# Mutating a minibinder against an imm11 family protein

The target is an imm11 family protein from Archangium.

Target sequence: MPFFSVRYPGQALDYTETEATAVVSHRFVSLCEQLGIQNDVQFIPARVENQSEGYFILNTLHIIRCIDEARCEEVTFWEPRHGEPERVGEYRNVAGLRIDPTKVGGAHIFRPWGWTVVLIVSERVKLAMEEEGLTGARFIEV

Starting binder: RVIIELSDNLHIVGLKYIQNGIKFRVVRDPKDYSKKLSFKLNKDYDDIEFSDDLTEEDKESIRKFVKDILKGKVHRYQ

Co-folded model of the target and the binder:
Amino acid sequence: MPFFSVRYPGQALDYTETEATAVVSHRFVSLCEQLGIQNDVQFIPARVENQSEGYFILNTLHIIRCIDEARCEEVTFWEPRHGEPERVGEYRNVAGLRIDPTKVGGAHIFRPWGWTVVLIVSERVKLAMEEEGLTGARFIEV
Amino acid sequence: RVIIELSDNLHIVGLKYIQNGIKFRVVRDPKDYSKKLSFKLNKDYDDIEFSDDLTEEDKESIRKFVKDILKGKVHRYQ
Repeated sequence: MPFFSVRYPGQALDYTETEATAVVSHRFVSLCEQLGIQNDVQFIPARVENQSEGYFILNTLHIIRCIDEARCEEVTFWEPRHGEPERVGEYRNVAGLRIDPTKVGGAHIFRPWGWTVVLIVSERVKLAMEEEGLTGARFIEV
Repeated sequence: RVIIELSDNLHIVGLKYIQNGIKFRVVRDPKDYSKKLSFKLNKDYDDIEFSDDLTEEDKESIRKFVKDILKGKVHRYQ
């Protein structure tokens, strides 16, 4: 059923991300506990510059091979000719990301294998974040 | 900027997922990202690869972080 990539639209108090480093507030941590999904992730205590309150790096514990290549708008791969041998077989670019939900199992928060720059959440997580008014996240169905 | 203080002179400022584990970026001064210091962990947290220019004190701070904080939570890539 529907899954959503999470985007950082700008300044955020509860969710922000640079590359794969997602940073969340204690409100996000509490939300995951209320949903019973705290075991999909690890929250690593961290400090945000110029903020007195505590934050967490969200370490995503599930990396899932789930990209539905046929339904994406564009998929390219790292090839040997690109000079990055360790990346061969991973995605070089993915546009219009779509996933195969039958590959996800029971995970509610995860990143796609080979395209870990995106974080994916279940509809249940997305709706809970919206209901609680958490700032900093926008969602695109995948 | 996000910061995890490992010691007075070593700070984690980010992470990313790599093919066989996880890579943490570190800096000595949170306002100076010019040096390229890092450490990499395999999926089981039992092999730490250190970048050049880390001291033995740095490495011990990193080992303590891995043992006390991470506790083997990184899943294997599929």

All structures here are computed, and every effect on binding is an estimate that no experiment has tested.

## 1. Glu5Lys

Does Glu5Lys reduce the binder's predicted affinity for the target?

Result: No, it stays about the same. Glu5, on the binder's first strand, forms a salt bridge with target Arg47, whereas lysine makes no steady contact. Even reversing the charge is tolerated, so the bridge appears dispensable.

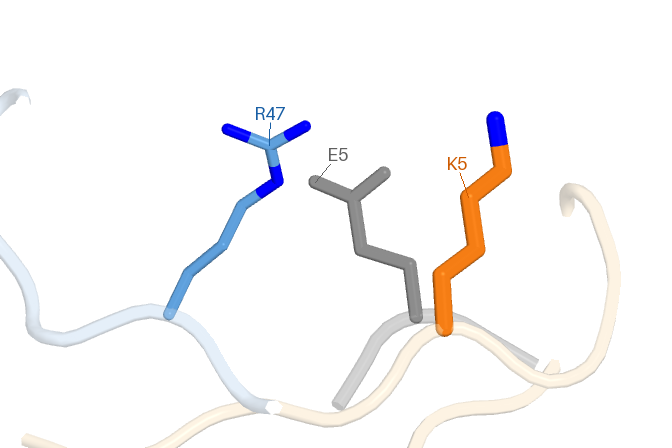
Glu5Lys beside Arg47, with the old side chain gray, the new one orange and target residues blue. Throughout, dashed lines are the polar contacts of just the one model drawn; the discussion ignores those that don't recur across predictions.

## 2. Lys73Ser

How is Lys73Ser predicted to affect binding?

Result: Unfavourably; modelled binding suffers. From a binder loop, Lys73 rests against target Gln42 and Leu61. Serine keeps neither contact, probably because it lacks lysine's long hydrocarbon stem.

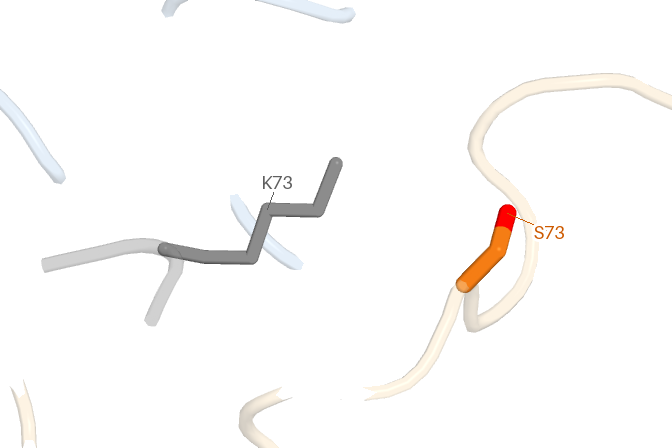
Close-up of Lys73Ser.

## 3. Ile22Ala

Suppose Ile22Ala is swapped in. Is that a predicted upgrade?

Result: No, a predicted downgrade. Ile22, on the binder's third strand, only grazes target Asn59. Alanine loses that contact, while binder Leu15 gains one with Asn59. This small exchange explains little; isoleucine may instead help support the binder's sheet.

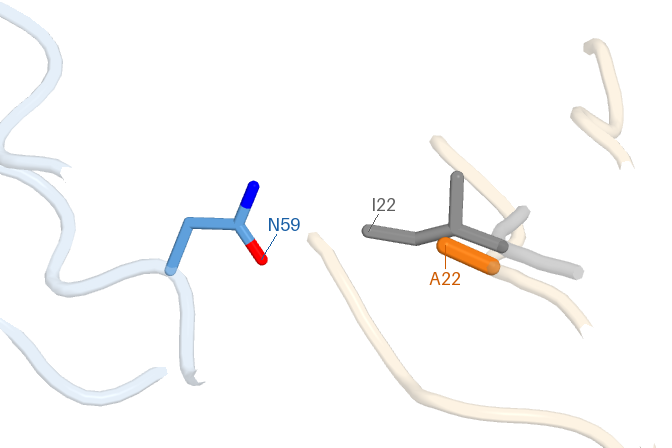
Ile22Ala beside target Asn59.

## 4. Leu15Trp

True or false: Leu15Trp weakens predicted binding.

Result: True, predicted binding is far weaker. Leu15, on the binder's second strand, lies against target Ile57 and makes a backbone hydrogen bond to Thr21. With tryptophan, no reliable bound arrangement emerges. Its double ring may be too bulky for the space.

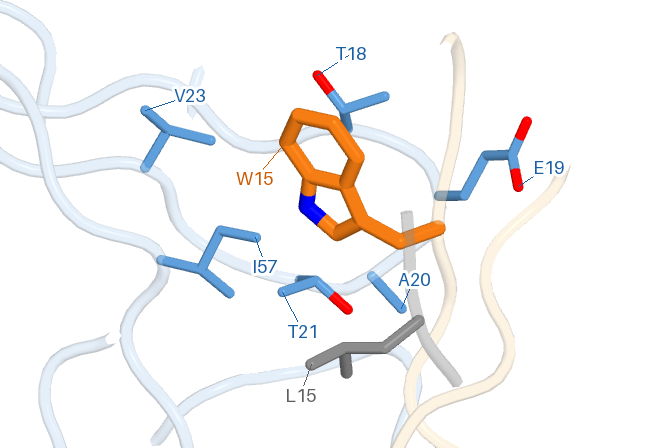
Leu15Trp among target residues including Ala20, Thr21, Val23 and Ile57.

## 5. Leu15Ser

Is the Leu15Ser variant expected to bind better or worse than the working design?

Result: Far worse, by prediction. Again the complex cannot be modelled with confidence. Small, polar serine could in principle keep the backbone bond but would cover little of target Ile57. Together, the two variants suggest that this position needs a medium-sized hydrophobic side chain.

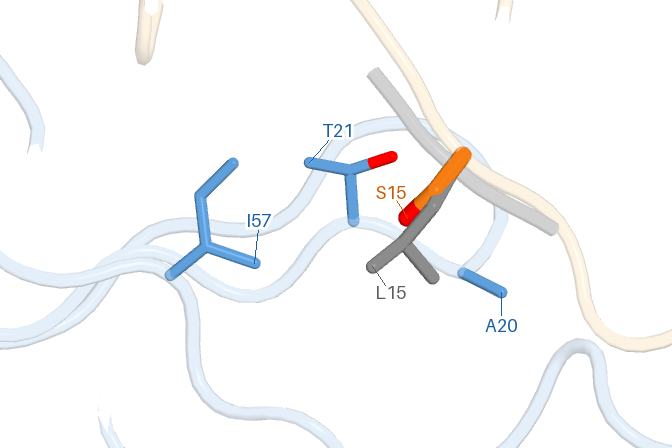
Leu15Ser with target Ala20, Thr21 and Ile57.

## 6. Glu5Leu

Before ordering Glu5Leu, check: is it expected to hurt binding?

Result: Yes, predicted binding suffers. The salt bridge with target Arg47 gives way to a glancing contact. Lysine loses the bridge without penalty, so that loss alone is an unlikely cause. A hydrophobic side chain may simply suit this polar spot poorly.

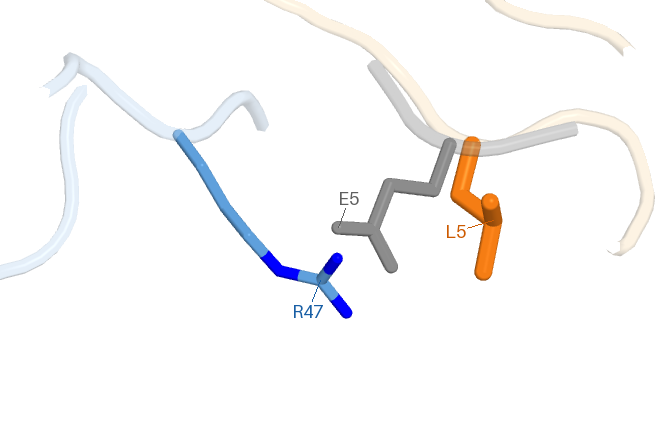
Glu5Leu beside target Arg47.

## 7. Gly14Gln

Does Gly14Gln lower the computed affinity?

Result: Yes, computed affinity drops. Gly14, on the binder's second strand, brushes target Thr21, and glutamine adds only a faint contact with Glu19. Meanwhile, binder Leu15 shifts from target Ile57 to Asn59, and binder Tyr17 trades packing against Thr60 for a hydrogen bond. The added side chain seems to unsettle its neighbours.

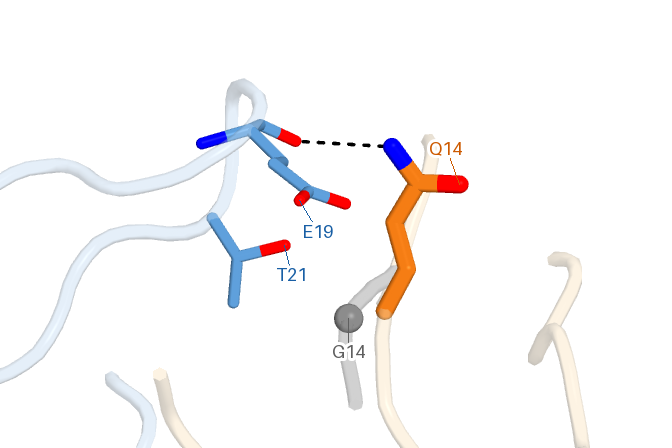
Gly14Gln beside target Glu19 and Thr21.

## 8. Ile4Leu

Characterise the predicted effect of Ile4Leu on binding.

Result: Strongly unfavourable in the model. Ile4, on the binder's first strand, nestles against target Ile44, Ala46 and Ile57. Leucine just skims the last two, and the binder changes position. The two side chains are isomers, so shape probably matters: isoleucine branches nearer the backbone, which also suits strands.

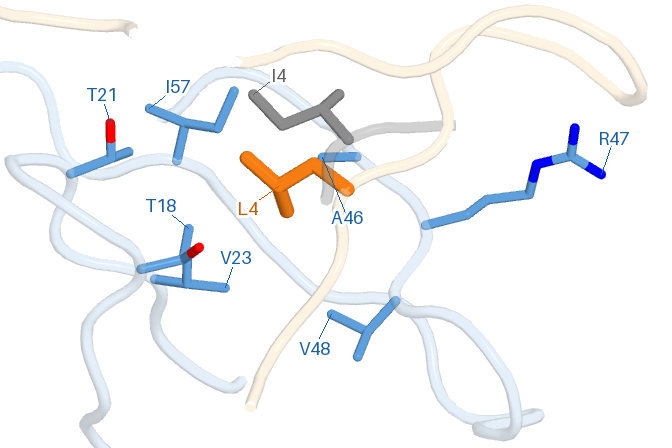
Ile4Leu among target residues including Val23, Ala46, Val48 and Ile57.

## 9. Phe65His

Would swapping in Phe65His be an upgrade for modelled binding?

Result: No, a large predicted downgrade. Phe65, on the binder's helix, covers target Ile44. Histidine makes no lasting contact, and binder Leu70 loses Ile44 too, although Tyr17 gains a hydrogen bond to target Thr60. A smaller, polar ring apparently cannot maintain this hydrophobic cluster.

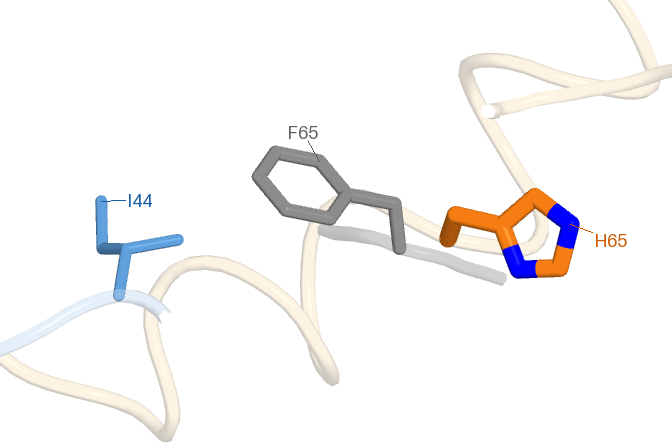
Phe65His beside target Ile44.

## 10. Glu5Asp

True or false: Glu5Asp makes the design a weaker binder in the model.

Result: False, predicted binding strengthens. Aspartate keeps the salt bridge with target Arg47, so the contacts do not explain the gain. Its shorter side chain may hold the charge in place with less loss of flexibility. Glu5Asp joins the working design.

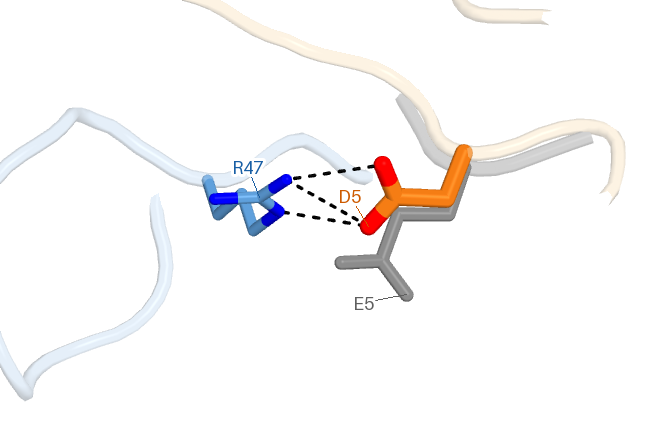
Glu5Asp beside target Arg47.

## 11. Lys16Ser

Is the Lys16Ser variant predicted to bind better or worse than the working design?

Result: Neither; the prediction is about the same. Lys16, on the binder's second strand, lightly touches target Glu19 and Ala20. Serine drops these contacts, while binder Arg25 forms a salt bridge with Glu19, perhaps compensating. Lys16 stays.

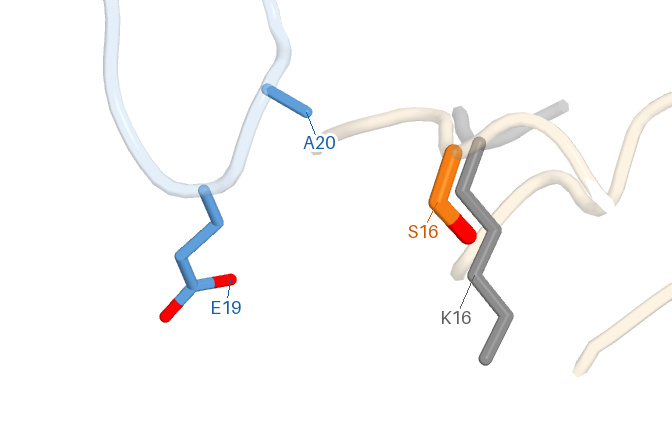
Lys16Ser beside target Glu19 and Ala20.

## 12. Tyr45Lys

Before Tyr45Lys goes on an order sheet, is it predicted to harm binding?

Result: Yes, modelled binding suffers badly. In the working design, Tyr45 reaches from a loop to hydrogen-bond with target Asn59. Lysine finds no steady partner, and the binder moves. Binder Val2, Ile4 and Tyr17 lose their packing against target Ile57, Ala46 and Ala20, respectively. New contacts from binder Ile69 to Asn59 and Tyr77 to Ile64 evidently do not compensate. The rigid ring may help set how the binder sits.

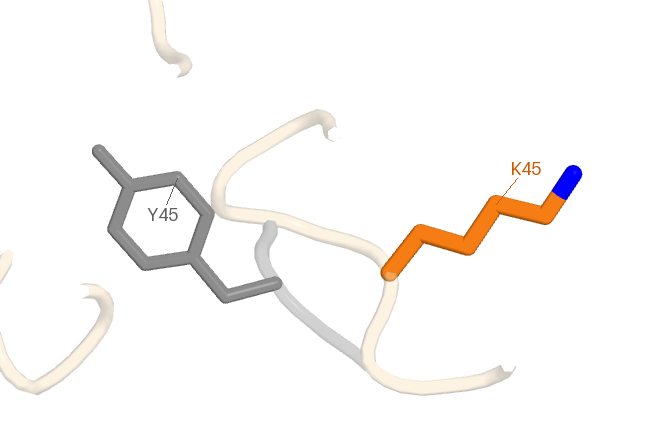
Close-up of Tyr45Lys.

## 13. Ile69Val

Does Ile69Val reduce predicted affinity?

Result: No, it is predicted to change little. In the working design, Ile69 on the binder's helix only skirts target Gln42, Ile44 and Pro45. Valine makes a backbone hydrogen bond to Gln42, as isoleucine does in the starting design. The extra carbon seems to contribute little, and Ile69 stays.

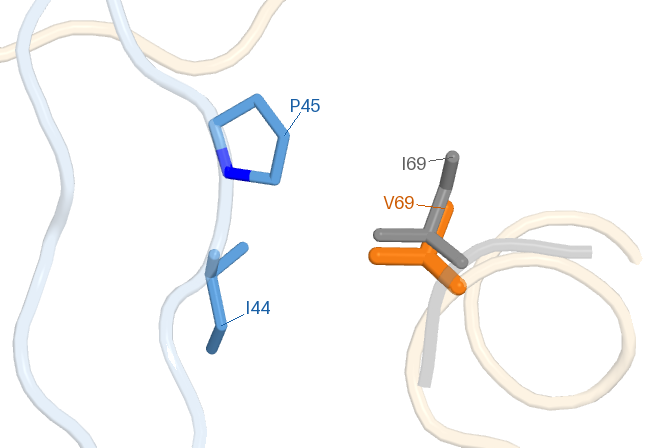
Ile69Val beside target Ile44 and Pro45.

## 14. Tyr17His

What is the computed effect of Tyr17His on binding?

Result: Favourable; computed binding improves. Tyr17, on the binder's second strand, lies against target Ala20, Ile63, Arg111 and Thr116, and hydrogen-bonds to Asn59 and the backbone of Thr60. Histidine gives up Ala20, Ile63 and Asn59 but keeps the rest. It adds packing against Thr60, a hydrogen bond to Arg111 and a backbone hydrogen bond to Thr116. Binder Gln19 also settles against target Glu90.

A compact ring that can both donate and accept hydrogen bonds seems to suit this largely polar pocket. Tyr17His joins the working design.

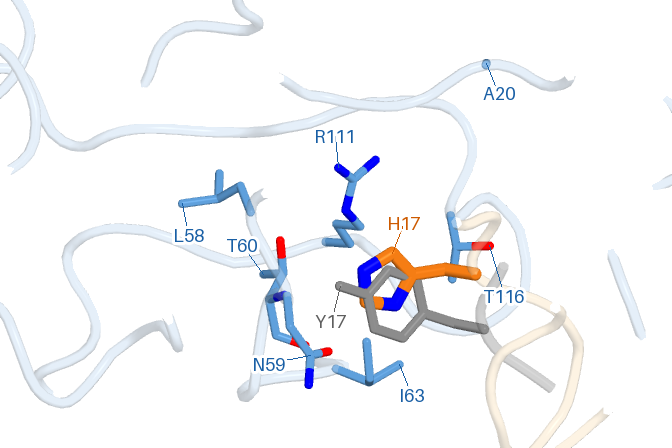
Tyr17His among target residues including Asn59, Thr60, Arg111 and Thr116.

## 15. His75Val

Suppose the binder carries His75Val. Is predicted binding upgraded?

Result: No, the model rates it a downgrade. His75, in a binder loop, hydrogen-bonds to target Asn59 and leans on Leu61. Valine, whose side chain cannot hydrogen-bond, contacts Ile63 instead. Binder His17 picks up Asn59 and Ile63, but this apparently does not replace what is lost.

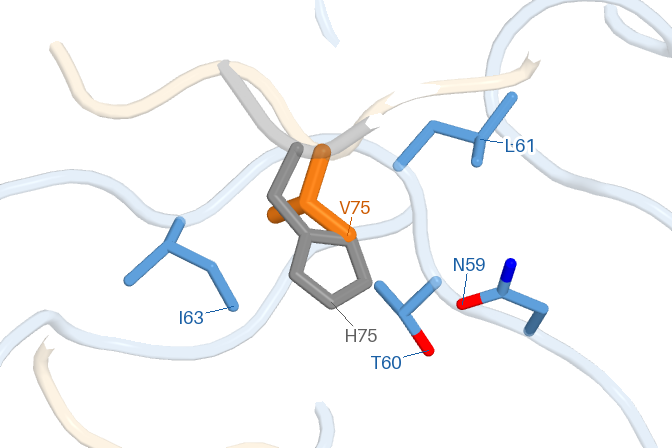
His75Val with target Asn59, Thr60, Leu61 and Ile63.

## 16. Tyr77Lys

True or false: Tyr77Lys is predicted to weaken binding.

Result: True, modelled binding is weaker. Tyr77, on the binder's last strand, sits against target Ile63 and Trp113, while lysine makes no stable contact. Binder Ile69 and Lys73 also lose Gln42, and His75 loses its bond to Asn59. Binder His17 gains Asn59 and Ile63, and Phe24 gains Ile44. Even so, the aromatic ring seems needed to secure this end of the binder on a hydrophobic surface.

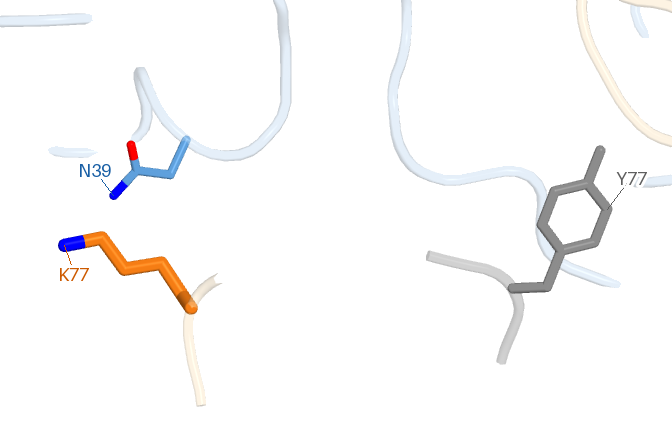
Tyr77Lys with target Asn39.

## 17. Gln19Leu

Does the model expect the Gln19Leu variant to bind better or worse than the working design?

Result: Far worse, by prediction. Gln19, in a binder loop, rests against target Glu90. With leucine, the model finds no dependable placement for the binder. A nonpolar group may sit poorly beside the acid, but one lost contact hardly explains so large an effect.

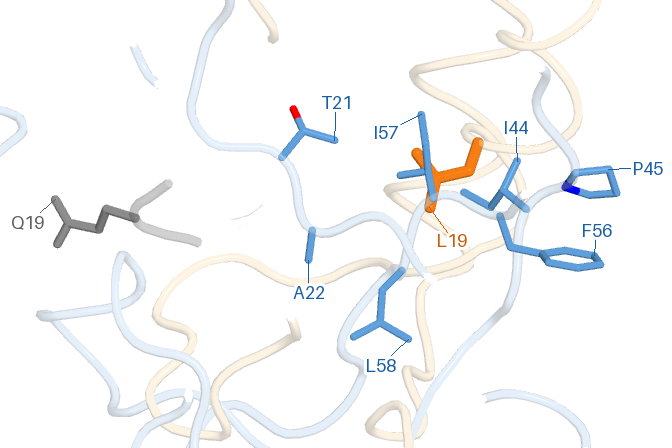
Gln19Leu with target residues including Thr21, Ile44, Pro45 and Ile57.

## 18. His17Trp

Before ordering His17Trp, ask: does it hurt predicted binding?

Result: Yes, predicted binding suffers greatly. Tryptophan presses against target Asn59, Ile63, Arg111 and Thr116, but loses histidine's hydrogen bonds to Thr60, Arg111 and Thr116. Binder Gln19 also leaves Glu90. Tyrosine and histidine both bond to the Thr60 backbone, which suggests that this pocket rewards well-placed polar atoms more than bulk.

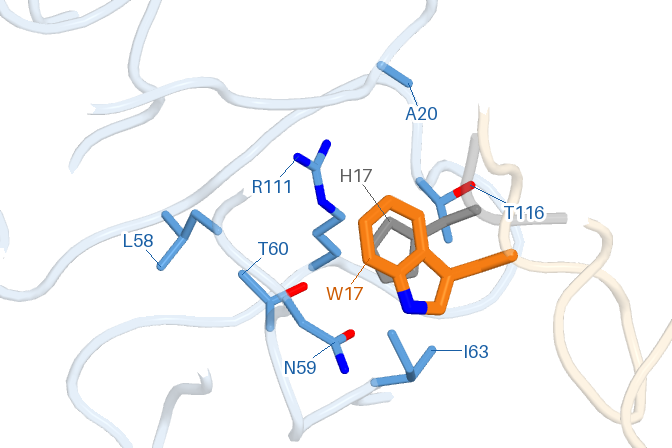
His17Trp among target residues including Asn59, Ile63, Arg111 and Thr116.

## The resulting design

The best design carries Glu5Asp and Tyr17His. It is predicted to bind far better than the starting binder, and its interface is modelled with confidence.

Final sequence: RVIIDLSDNLHIVGLKHIQNGIKFRVVRDPKDYSKKLSFKLNKDYDDIEFSDDLTEEDKESIRKFVKDILKGKVHRYQ

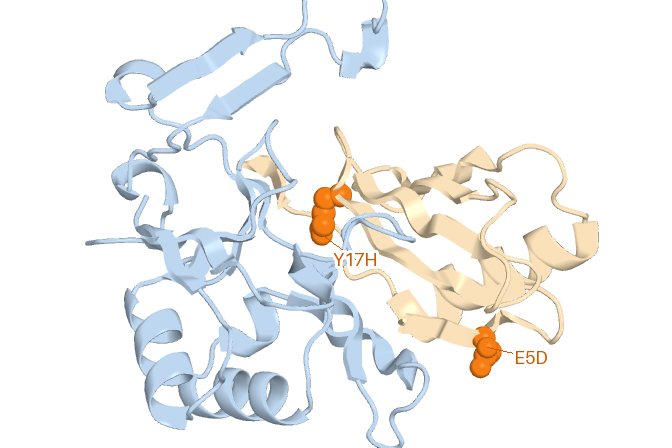
The whole final complex, with the target pale blue, the binder pale orange and the side chains of Glu5Asp and Tyr17His as orange spheres.

## What this target wants

The predicted interface has backbone pairing at both ends of the binder: Arg1 and Ile3 with target Glu49 and Arg47, and Arg76 and Gln78 with target Leu61, Ile63 and Arg65.

For hydrophobic packing, the predictions favour binder Ile4 against target Ala46 and Ile57, Leu15 against Ile57, Phe65 against Ile44, and Tyr77 against Ile63 and Trp113. They also favour the long Lys73 side chain across Gln42 and Leu61.

For polar contacts, they favour compact His17 by target Thr60, Arg111 and Thr116, short acidic Asp5 by Arg47, Gln19 by Glu90, and hydrogen-bonding rings at binder positions 45 and 75 by Asn59. Gly14 and Ile22 are best kept despite their slight contacts, while positions 16 and 69 tolerate the smaller residues tried.

The predictions argue against tryptophan at 15 or 17, leucine at 4, 5 or 19, and small or polar replacements for the binder's hydrophobic anchors.